Designing a minibinder for a Rhodobacterales acetyltransferase

The starting design is a 64-residue minibinder set against a ribosomal-protein-alanine N-acetyltransferase from Rhodobacterales. All structures and binding outcomes here are computed predictions, not measurements.

Target: MTVSPNHRIETARLTLRPPTLADVDALFAIFGNKQAMRYWSTAPHANKTNTHKMVARWVARSADSIATYGQPLYLVFERTDSIIGCGGFVAGDETGFILRPDHWGKGYGTEAMRALIPVIFERTGLPQLTADVDPRNAASCALLAKLGFHETHRAKNTFCIDGEWADSVYFALKRP

Starting design: MLDYRYQLIEDEFTIKDNHRVVAIYDFDKGEVIHNESDFSDEEVKKIAKEYVATGDYVGFTPRF

In silico complex, binder last:
Amino acid sequence: MTVSPNHRIETARLTLRPPTLADVDALFAIFGNKQAMRYWSTAPHANKTNTHKMVARWVARSADSIATYGQPLYLVFERTDSIIGCGGFVAGDETGFILRPDHWGKGYGTEAMRALIPVIFERTGLPQLTADVDPRNAASCALLAKLGFHETHRAKNTFCIDGEWADSVYFALKRP
Amino acid sequence: MLDYRYQLIEDEFTIKDNHRVVAIYDFDKGEVIHNESDFSDEEVKKIAKEYVATGDYVGFTPRF
Repeated sequence: MTVSPNHRIETARLTLRPPTLADVDALFAIFGNKQAMRYWSTAPHANKTNTHKMVARWVARSADSIATYGQPLYLVFERTDSIIGCGGFVAGDETGFILRPDHWGKGYGTEAMRALIPVIFERTGLPQLTADVDPRNAASCALLAKLGFHETHRAKNTFCIDGEWADSVYFALKRP
Repeated sequence: MLDYRYQLIEDEFTIKDNHRVVAIYDFDKGEVIHNESDFSDEEVKKIAKEYVATGDYVGFTPRF
């Protein structure tokens, strides 16, 4: 059993758990960080007010996910006593994640997503999951390949962030 | 050809044509900040407000 009554998922090194508004300060350290947000879908947060709005929407969405799927599917990644990132099921069939830069290159993203992906398939019943990656983000492309995703399509000008255009490469993983 | 998709990420509403961004309305600024769509700026604003009113949106869309 990988999911507890309080919706926590334990891995070798991580606890994946629902967000709370108490997480805003720790999450601002990630979402306000230019390096962490380099290939994200928005500009880095200018202040904690932006992060508070995001977390409030995420908390509400977690309640909706519990009502729909019996489980929140976009979770905080916590190591010991600190938040190192977040990720999971977004909407439709999309997945994503972000990690704090000082925790890159240590296998945490792979560990978190390997634990979470089977739960997403089980709860949603989706025939596949997808991911949207900036083609310049070689690390995320390599991680998706490790997870068994394969490239399906590319598109130009899929985001415009602070007047800067970005492209997408799309990946898919079929349900086993 | 008329395969428009609507997306709200935080305070930015976008209209996409075959994945490509063609219009952006910024709810925080209250203005259309990009428009190469077939809609006028006023139509883009109206569509954005109607989209939020229906509650039929993601609200939070990460990338991988």

The binder's C-terminal tail lies along the target, pairing its backbone with target Phe97 and Asp132 and ending with Phe64 in a largely hydrophobic pocket. The binder's third strand meets the target around Asn157 and Trp165, while the loop holding binder Glu10 reaches target Thr42 and His45. Each step changes the binder and is compared with the parent, the best design so far.

1. What does E12D/H34K do? It underperforms the starting design in silico, and no reliable pose emerges. Binder Glu12, on the second strand, only grazes target Cys160, while His34, on the fourth, rests against target Trp165. Replacing that ring with a flexible, charged lysine may weaken the packing, but the two changes cannot be separated.

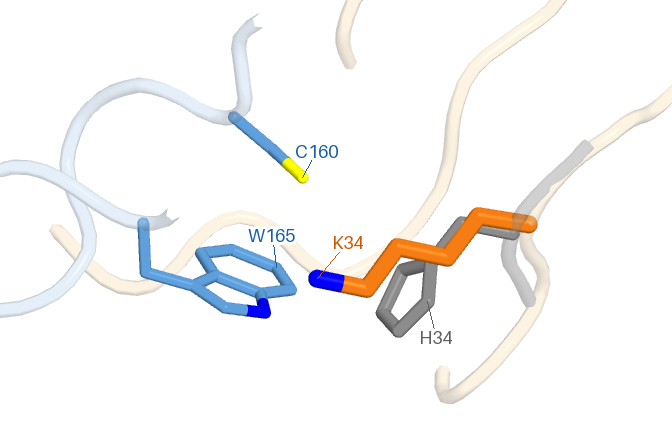
H34K laid onto the parent's pose near target Cys160 and Trp165, with the old side chain gray, the new one orange and target residues blue. The close-ups each come from a single predicted structure, whose polar contacts are dashed; the text goes by what most predictions agree on, which may be fewer bonds.

2. How does R63V/F64L fare? In silico it underperforms the parent, with no dependable placement. Binder Arg63 forms salt bridges with target Asp132 and Asp134, and Phe64 nestles among target Phe97, Met113, Leu143 and Leu144. Valine lacks arginine's reach and charge, and leucine is smaller than phenylalanine, so either could loosen the tail.

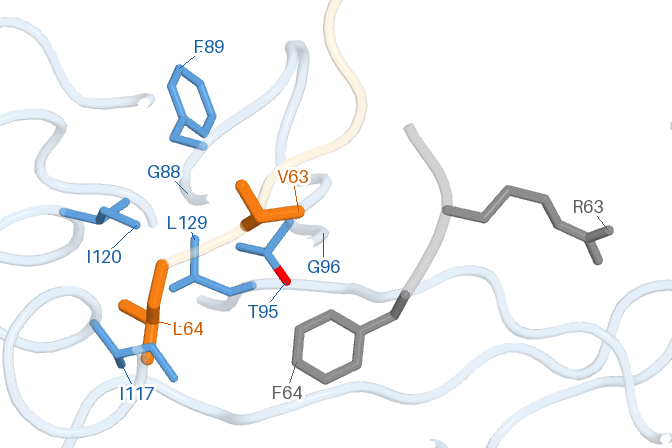
R63V/F64L laid onto the parent's pose, with target Phe89, Thr95, Gly96 and Ile117.

3. What comes of G59S? It outperforms the parent in silico and is carried forward. Binder Gly59, near the start of the tail, hardly reaches target Arg57, whereas serine lies against it. That contact, perhaps with a less flexible backbone, seems to outweigh the loss of binder Val58's packing against target Ala91.

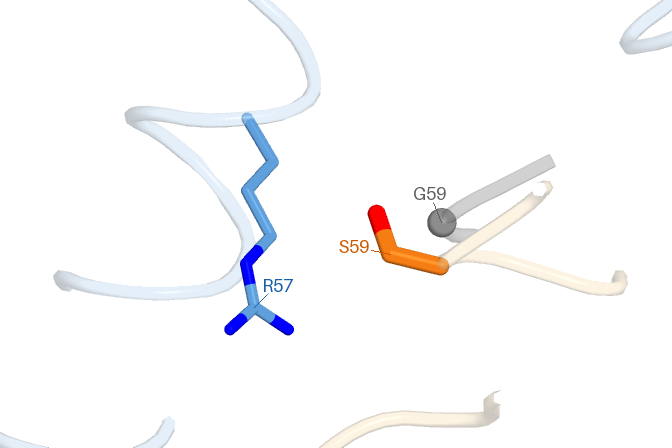
G59S beside target Arg57.

4. And E10D/K16E/F60E/F64L? This variant underperforms heavily in silico, leaving its pose uncertain. In the parent, Glu10 hydrogen-bonds to target His45, Lys16 bonds to the backbone of target Thr158, and Phe60 lies on target Met54, Tyr74 and Val90. Shortening the first, reversing the second's charge, charging the third and shrinking Phe64 disturb too many sites to single one out.

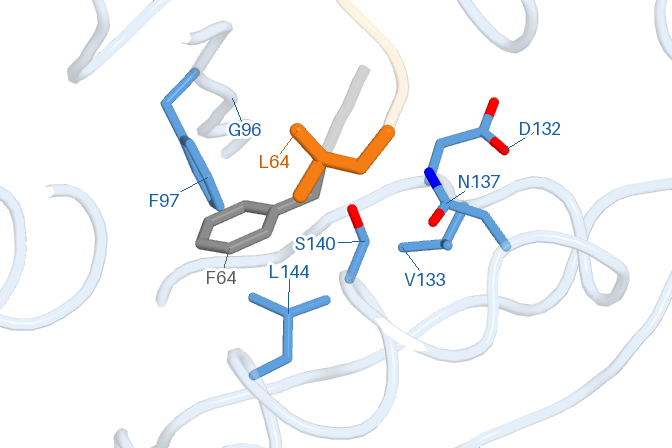
F64L with target Gly96, Phe97, Ser140 and Leu144.

5. What happens with I9S? It underperforms by a wide margin in silico. Binder Ile9, on the first strand, leans on target Thr42, and with serine the model finds no convincing pose. A small polar side chain probably cannot supply that nonpolar packing, and may also support the strand less well.

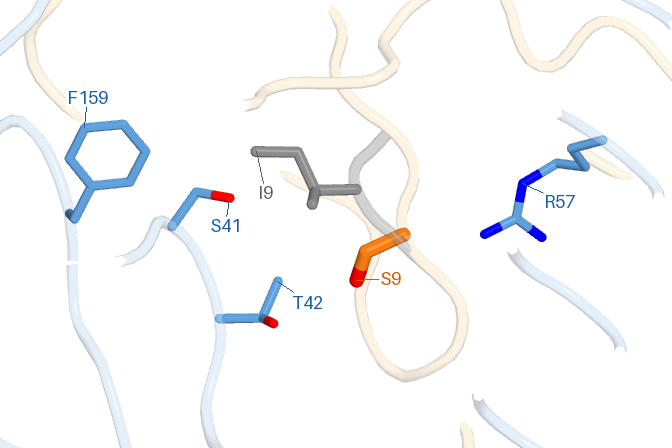
I9S near target Ser41, Thr42 and Phe159.

6. What is the effect of Q7Y? In silico it greatly underperforms the parent and cannot be placed reliably. Binder Gln7, also on the first strand, makes no consistent contact with the target, so the contacts do not explain the result.

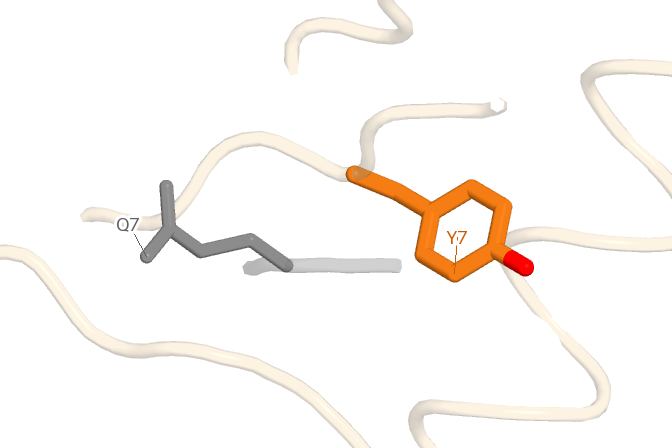
Q7Y laid onto the parent's pose, with no target residue close enough to draw.

7. How does H34Y compare? It performs about level with the parent in silico and is not kept. Tyrosine rests on target Trp165 as histidine does, suggesting that either ring suits this spot. Elsewhere, binder Pro62 loses its packing against target Trp40 and Tyr74.

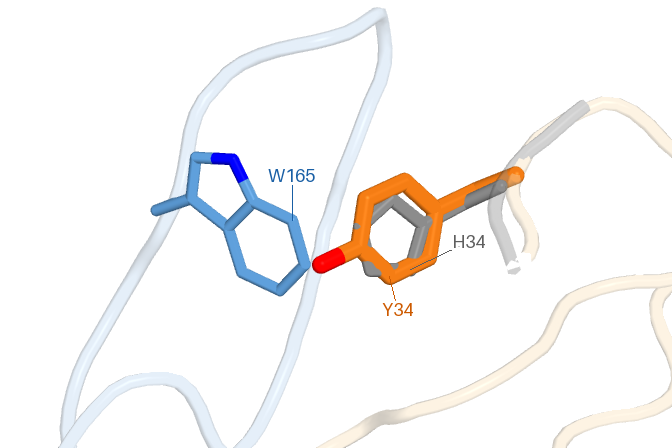
H34Y beside target Trp165.

8. Where does E10K/E12L/K16L/F64W lead? The variant underperforms severely in silico, without a trustworthy pose. It reverses the charge of binder Glu10 near target Arg57, makes the marginal Glu12 hydrophobic, and removes Lys16's means of bonding to target Thr158. Tryptophan may also be too large for the pocket around Phe64, though no change is isolated.

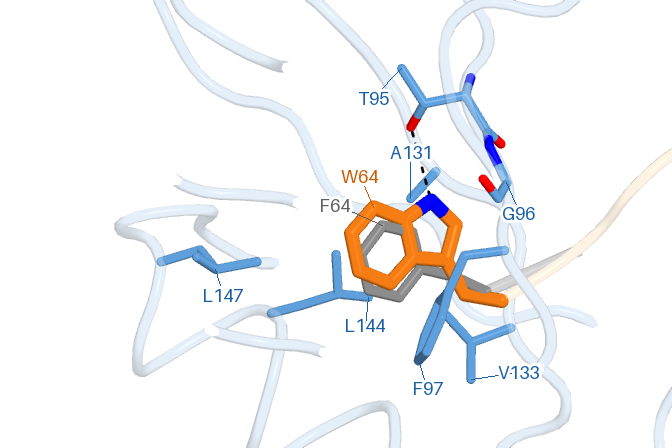
F64W among target Phe97, Ala131, Leu144 and Leu147.

9. What about I9L/D11N/V21S/R63A? It underperforms the parent by far in silico, and its placement is unresolved. Binder Asp11 loses the charge that pairs with target Lys53, and alanine cannot reproduce Arg63's polar network. Serine is probably a poor substitute for Val21 against target Thr158 and Trp165, while leucine reshapes position 9. Any of these could contribute.

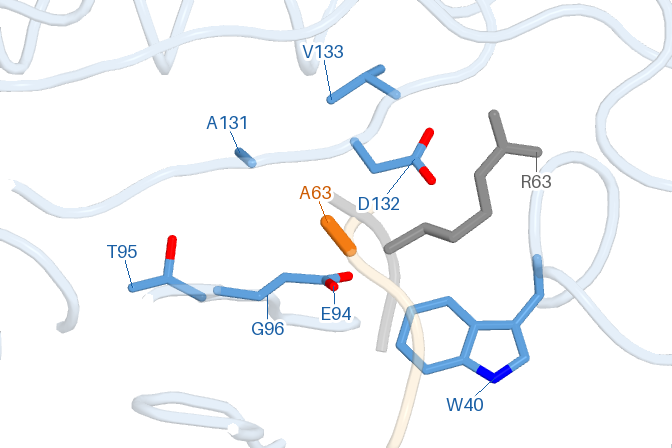
R63A with target Trp40, Glu94, Asp132 and Val133.

10. What does E10A do? In silico it sharply underperforms, giving no reliable pose. Binder Glu10 lies against target Thr42 and His45 and hydrogen-bonds to the histidine. Alanine has neither the length nor the carboxylate, which suggests that this loop contact helps hold the binder in place.

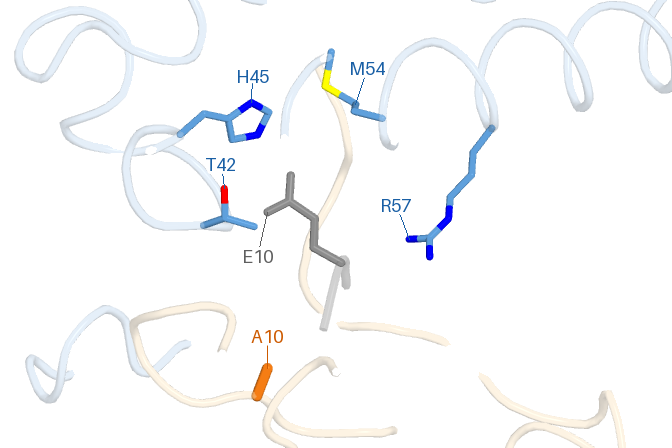
E10A laid onto the parent's pose, near target Thr42, His45 and Arg57.

11. How does T61Y/R63K turn out? It outperforms the parent by a wide margin in silico and takes its place. Binder Tyr61 keeps threonine's backbone bond to target Ser41, adds packing against Ser41 and Phe159, and hydrogen-bonds to target Glu94 and Asp132. Binder Lys63 retains the backbone pairing with target Phe97 and the packing on Trp40, but lacks arginine's salt bridges in this model. Binder Val58 and Phe60 also gain contact with target Val90 and Trp58, respectively. The tyrosine's ring and hydroxyl are a plausible source of the gain, but neither change is tested alone.

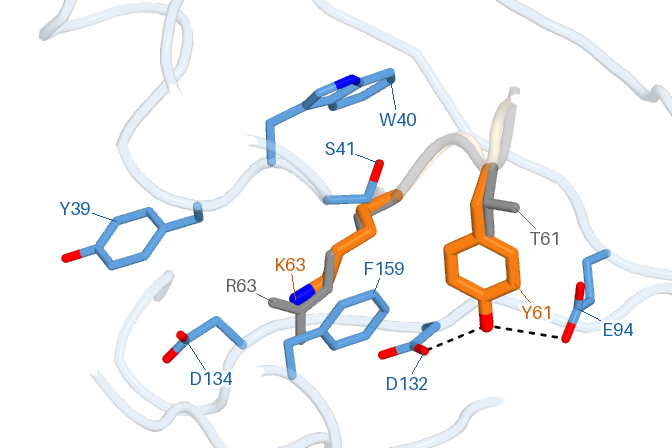
T61Y/R63K with target Trp40, Ser41, Glu94, Asp132 and Phe159.

12. What follows from F60D? It underperforms the new parent heavily in silico. Binder Phe60 covers target Trp58, Tyr74 and Val90, and with aspartate no convincing pose appears. In this sequence, the small charged group apparently fails to make up for the lost hydrophobic packing.

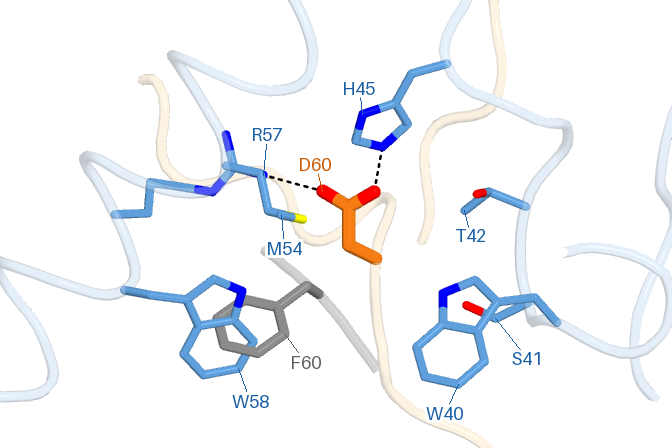
F60D near target Met54, Arg57 and Trp58.

13. And H34Y/K49E/T54S/F60D? This combination outperforms the parent in silico and is carried forward. Binder Asp60 now forms salt bridges with Arg57 and Arg61 on a target helix and hydrogen-bonds to target Trp58. Target Arg57 also pairs with binder Glu10 and no longer with Asp11. Binder Tyr34 stays on target Trp165, while positions 49 and 54, in the binder's helix, have no lasting target contact before or after. Since F60D alone underperforms and H34Y alone was neutral in an earlier parent, the gain seems to depend on the combination. The contacts do not show how the other changes let aspartate fit.

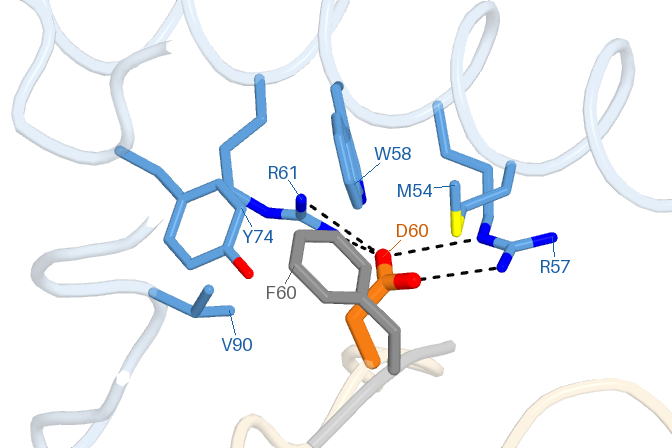
F60D with target Arg57, Trp58, Arg61 and Tyr74.

14. What does Q7Y do in this parent? It again underperforms greatly in silico, with an uncertain pose. Binder Gln7 still has no regular partner on the target. An effect on the binder's own fold is possible, but the contacts offer no explanation.

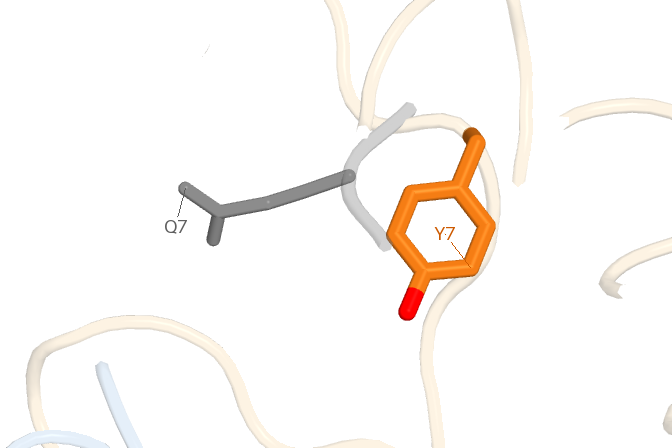
Q7Y laid onto the parent's pose, with no target residue within drawing range.

15. How does E10A fare here? In silico it underperforms by a large margin, although this time it keeps a pose. Alanine only brushes target Thr42, losing the hydrogen bond to His45 and the salt bridge to Arg57. Binder Ser59 gains packing on Arg57, but binder Asp60 and Phe64 lose theirs on target Arg61 and Thr95, respectively. Results in two parents now point to a need for glutamate's reach and polar tip.

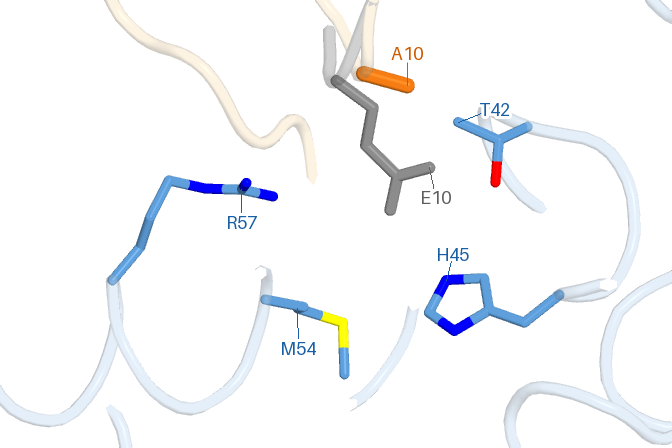
E10A with target Thr42, His45, Met54 and Arg57.

16. What comes of H19T/R20T/Y34D/S59Y? It underperforms the parent severely in silico and has no dependable placement. Binder His19, in a loop, hydrogen-bonds to target His153 and Tyr170, which threonine may be too short to reach, while Arg20 only skims target Lys156 and Asn157. Aspartate removes the ring against target Trp165, and a bulky tyrosine replaces the serine now hydrogen-bonded to target Arg57. Their separate effects are unknown.

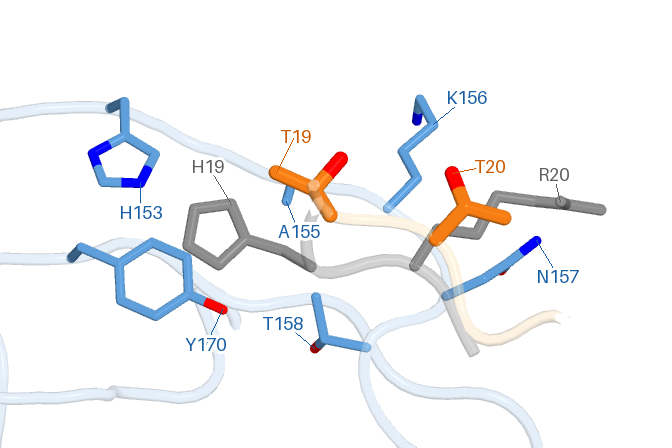
H19T/R20T laid onto the parent's pose, with target His153, Lys156, Asn157 and Tyr170.

17. What happens with I9L/E10L/Y34F/D60Y? The variant greatly underperforms in silico, and no reliable pose emerges. It removes both binder acids that pair with target Arg57, Glu10 and Asp60, which is a likely cause. Leucine may also fit differently from Ile9 against target Ser41 and Thr42, while Phe34 keeps a ring for target Trp165.

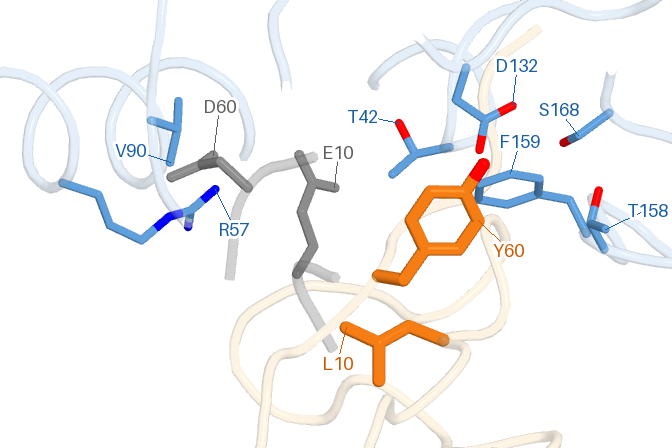
E10L/D60Y laid onto the parent's pose, with target Thr42, Arg57 and Val90.

The best design is the one from step 13, carrying H34Y/K49E/T54S/G59S/F60D/T61Y/R63K. It far outperforms the starting design in silico, and its interface is predicted with confidence.

Final design: MLDYRYQLIEDEFTIKDNHRVVAIYDFDKGEVIYNESDFSDEEVKKIAEEYVASGDYVSDYPKF

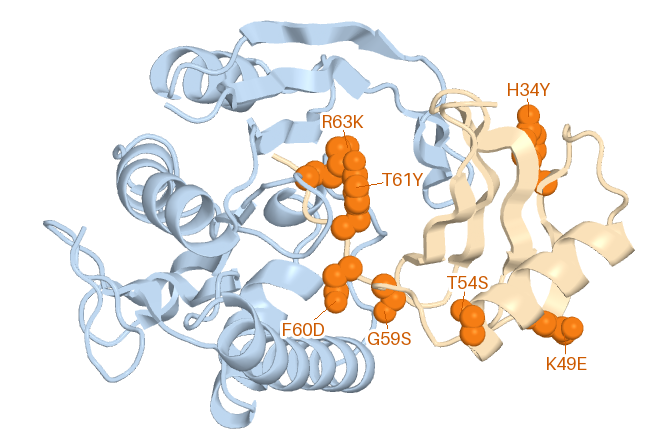
The whole final complex, with the target pale blue, the binder pale orange and side chains that differ from the start as orange spheres.

The predictions favor a binder whose tail pairs its backbone with target Phe97 and Asp132 and sets Phe64 in the hydrophobic pocket. Tyr61 offers both a ring and a hydroxyl, and Pro62 rests on target Trp40 and Tyr74. Position 63 appears to suit a long, positive side chain, and Lys63 forms a salt bridge with target Asp132 in the final model.

Around target His45, Arg57 and Arg61, the predictions favor polar partners: Glu10, Ser59 and Asp60, the last only with its accompanying changes. Binder Ile9 supplies nonpolar packing nearby. Across the rest of the interface, the best design keeps Lys16, His19 and Val21 against the target's strands, with a histidine or tyrosine ring at position 34 suiting target Trp165.

The clearest changes to avoid are Q7Y, I9S, E10A and F60D on its own. Leucine or tryptophan at position 64, valine or alanine at 63, and lysine or aspartate at 34 are also suspect, though each was tried only alongside other changes.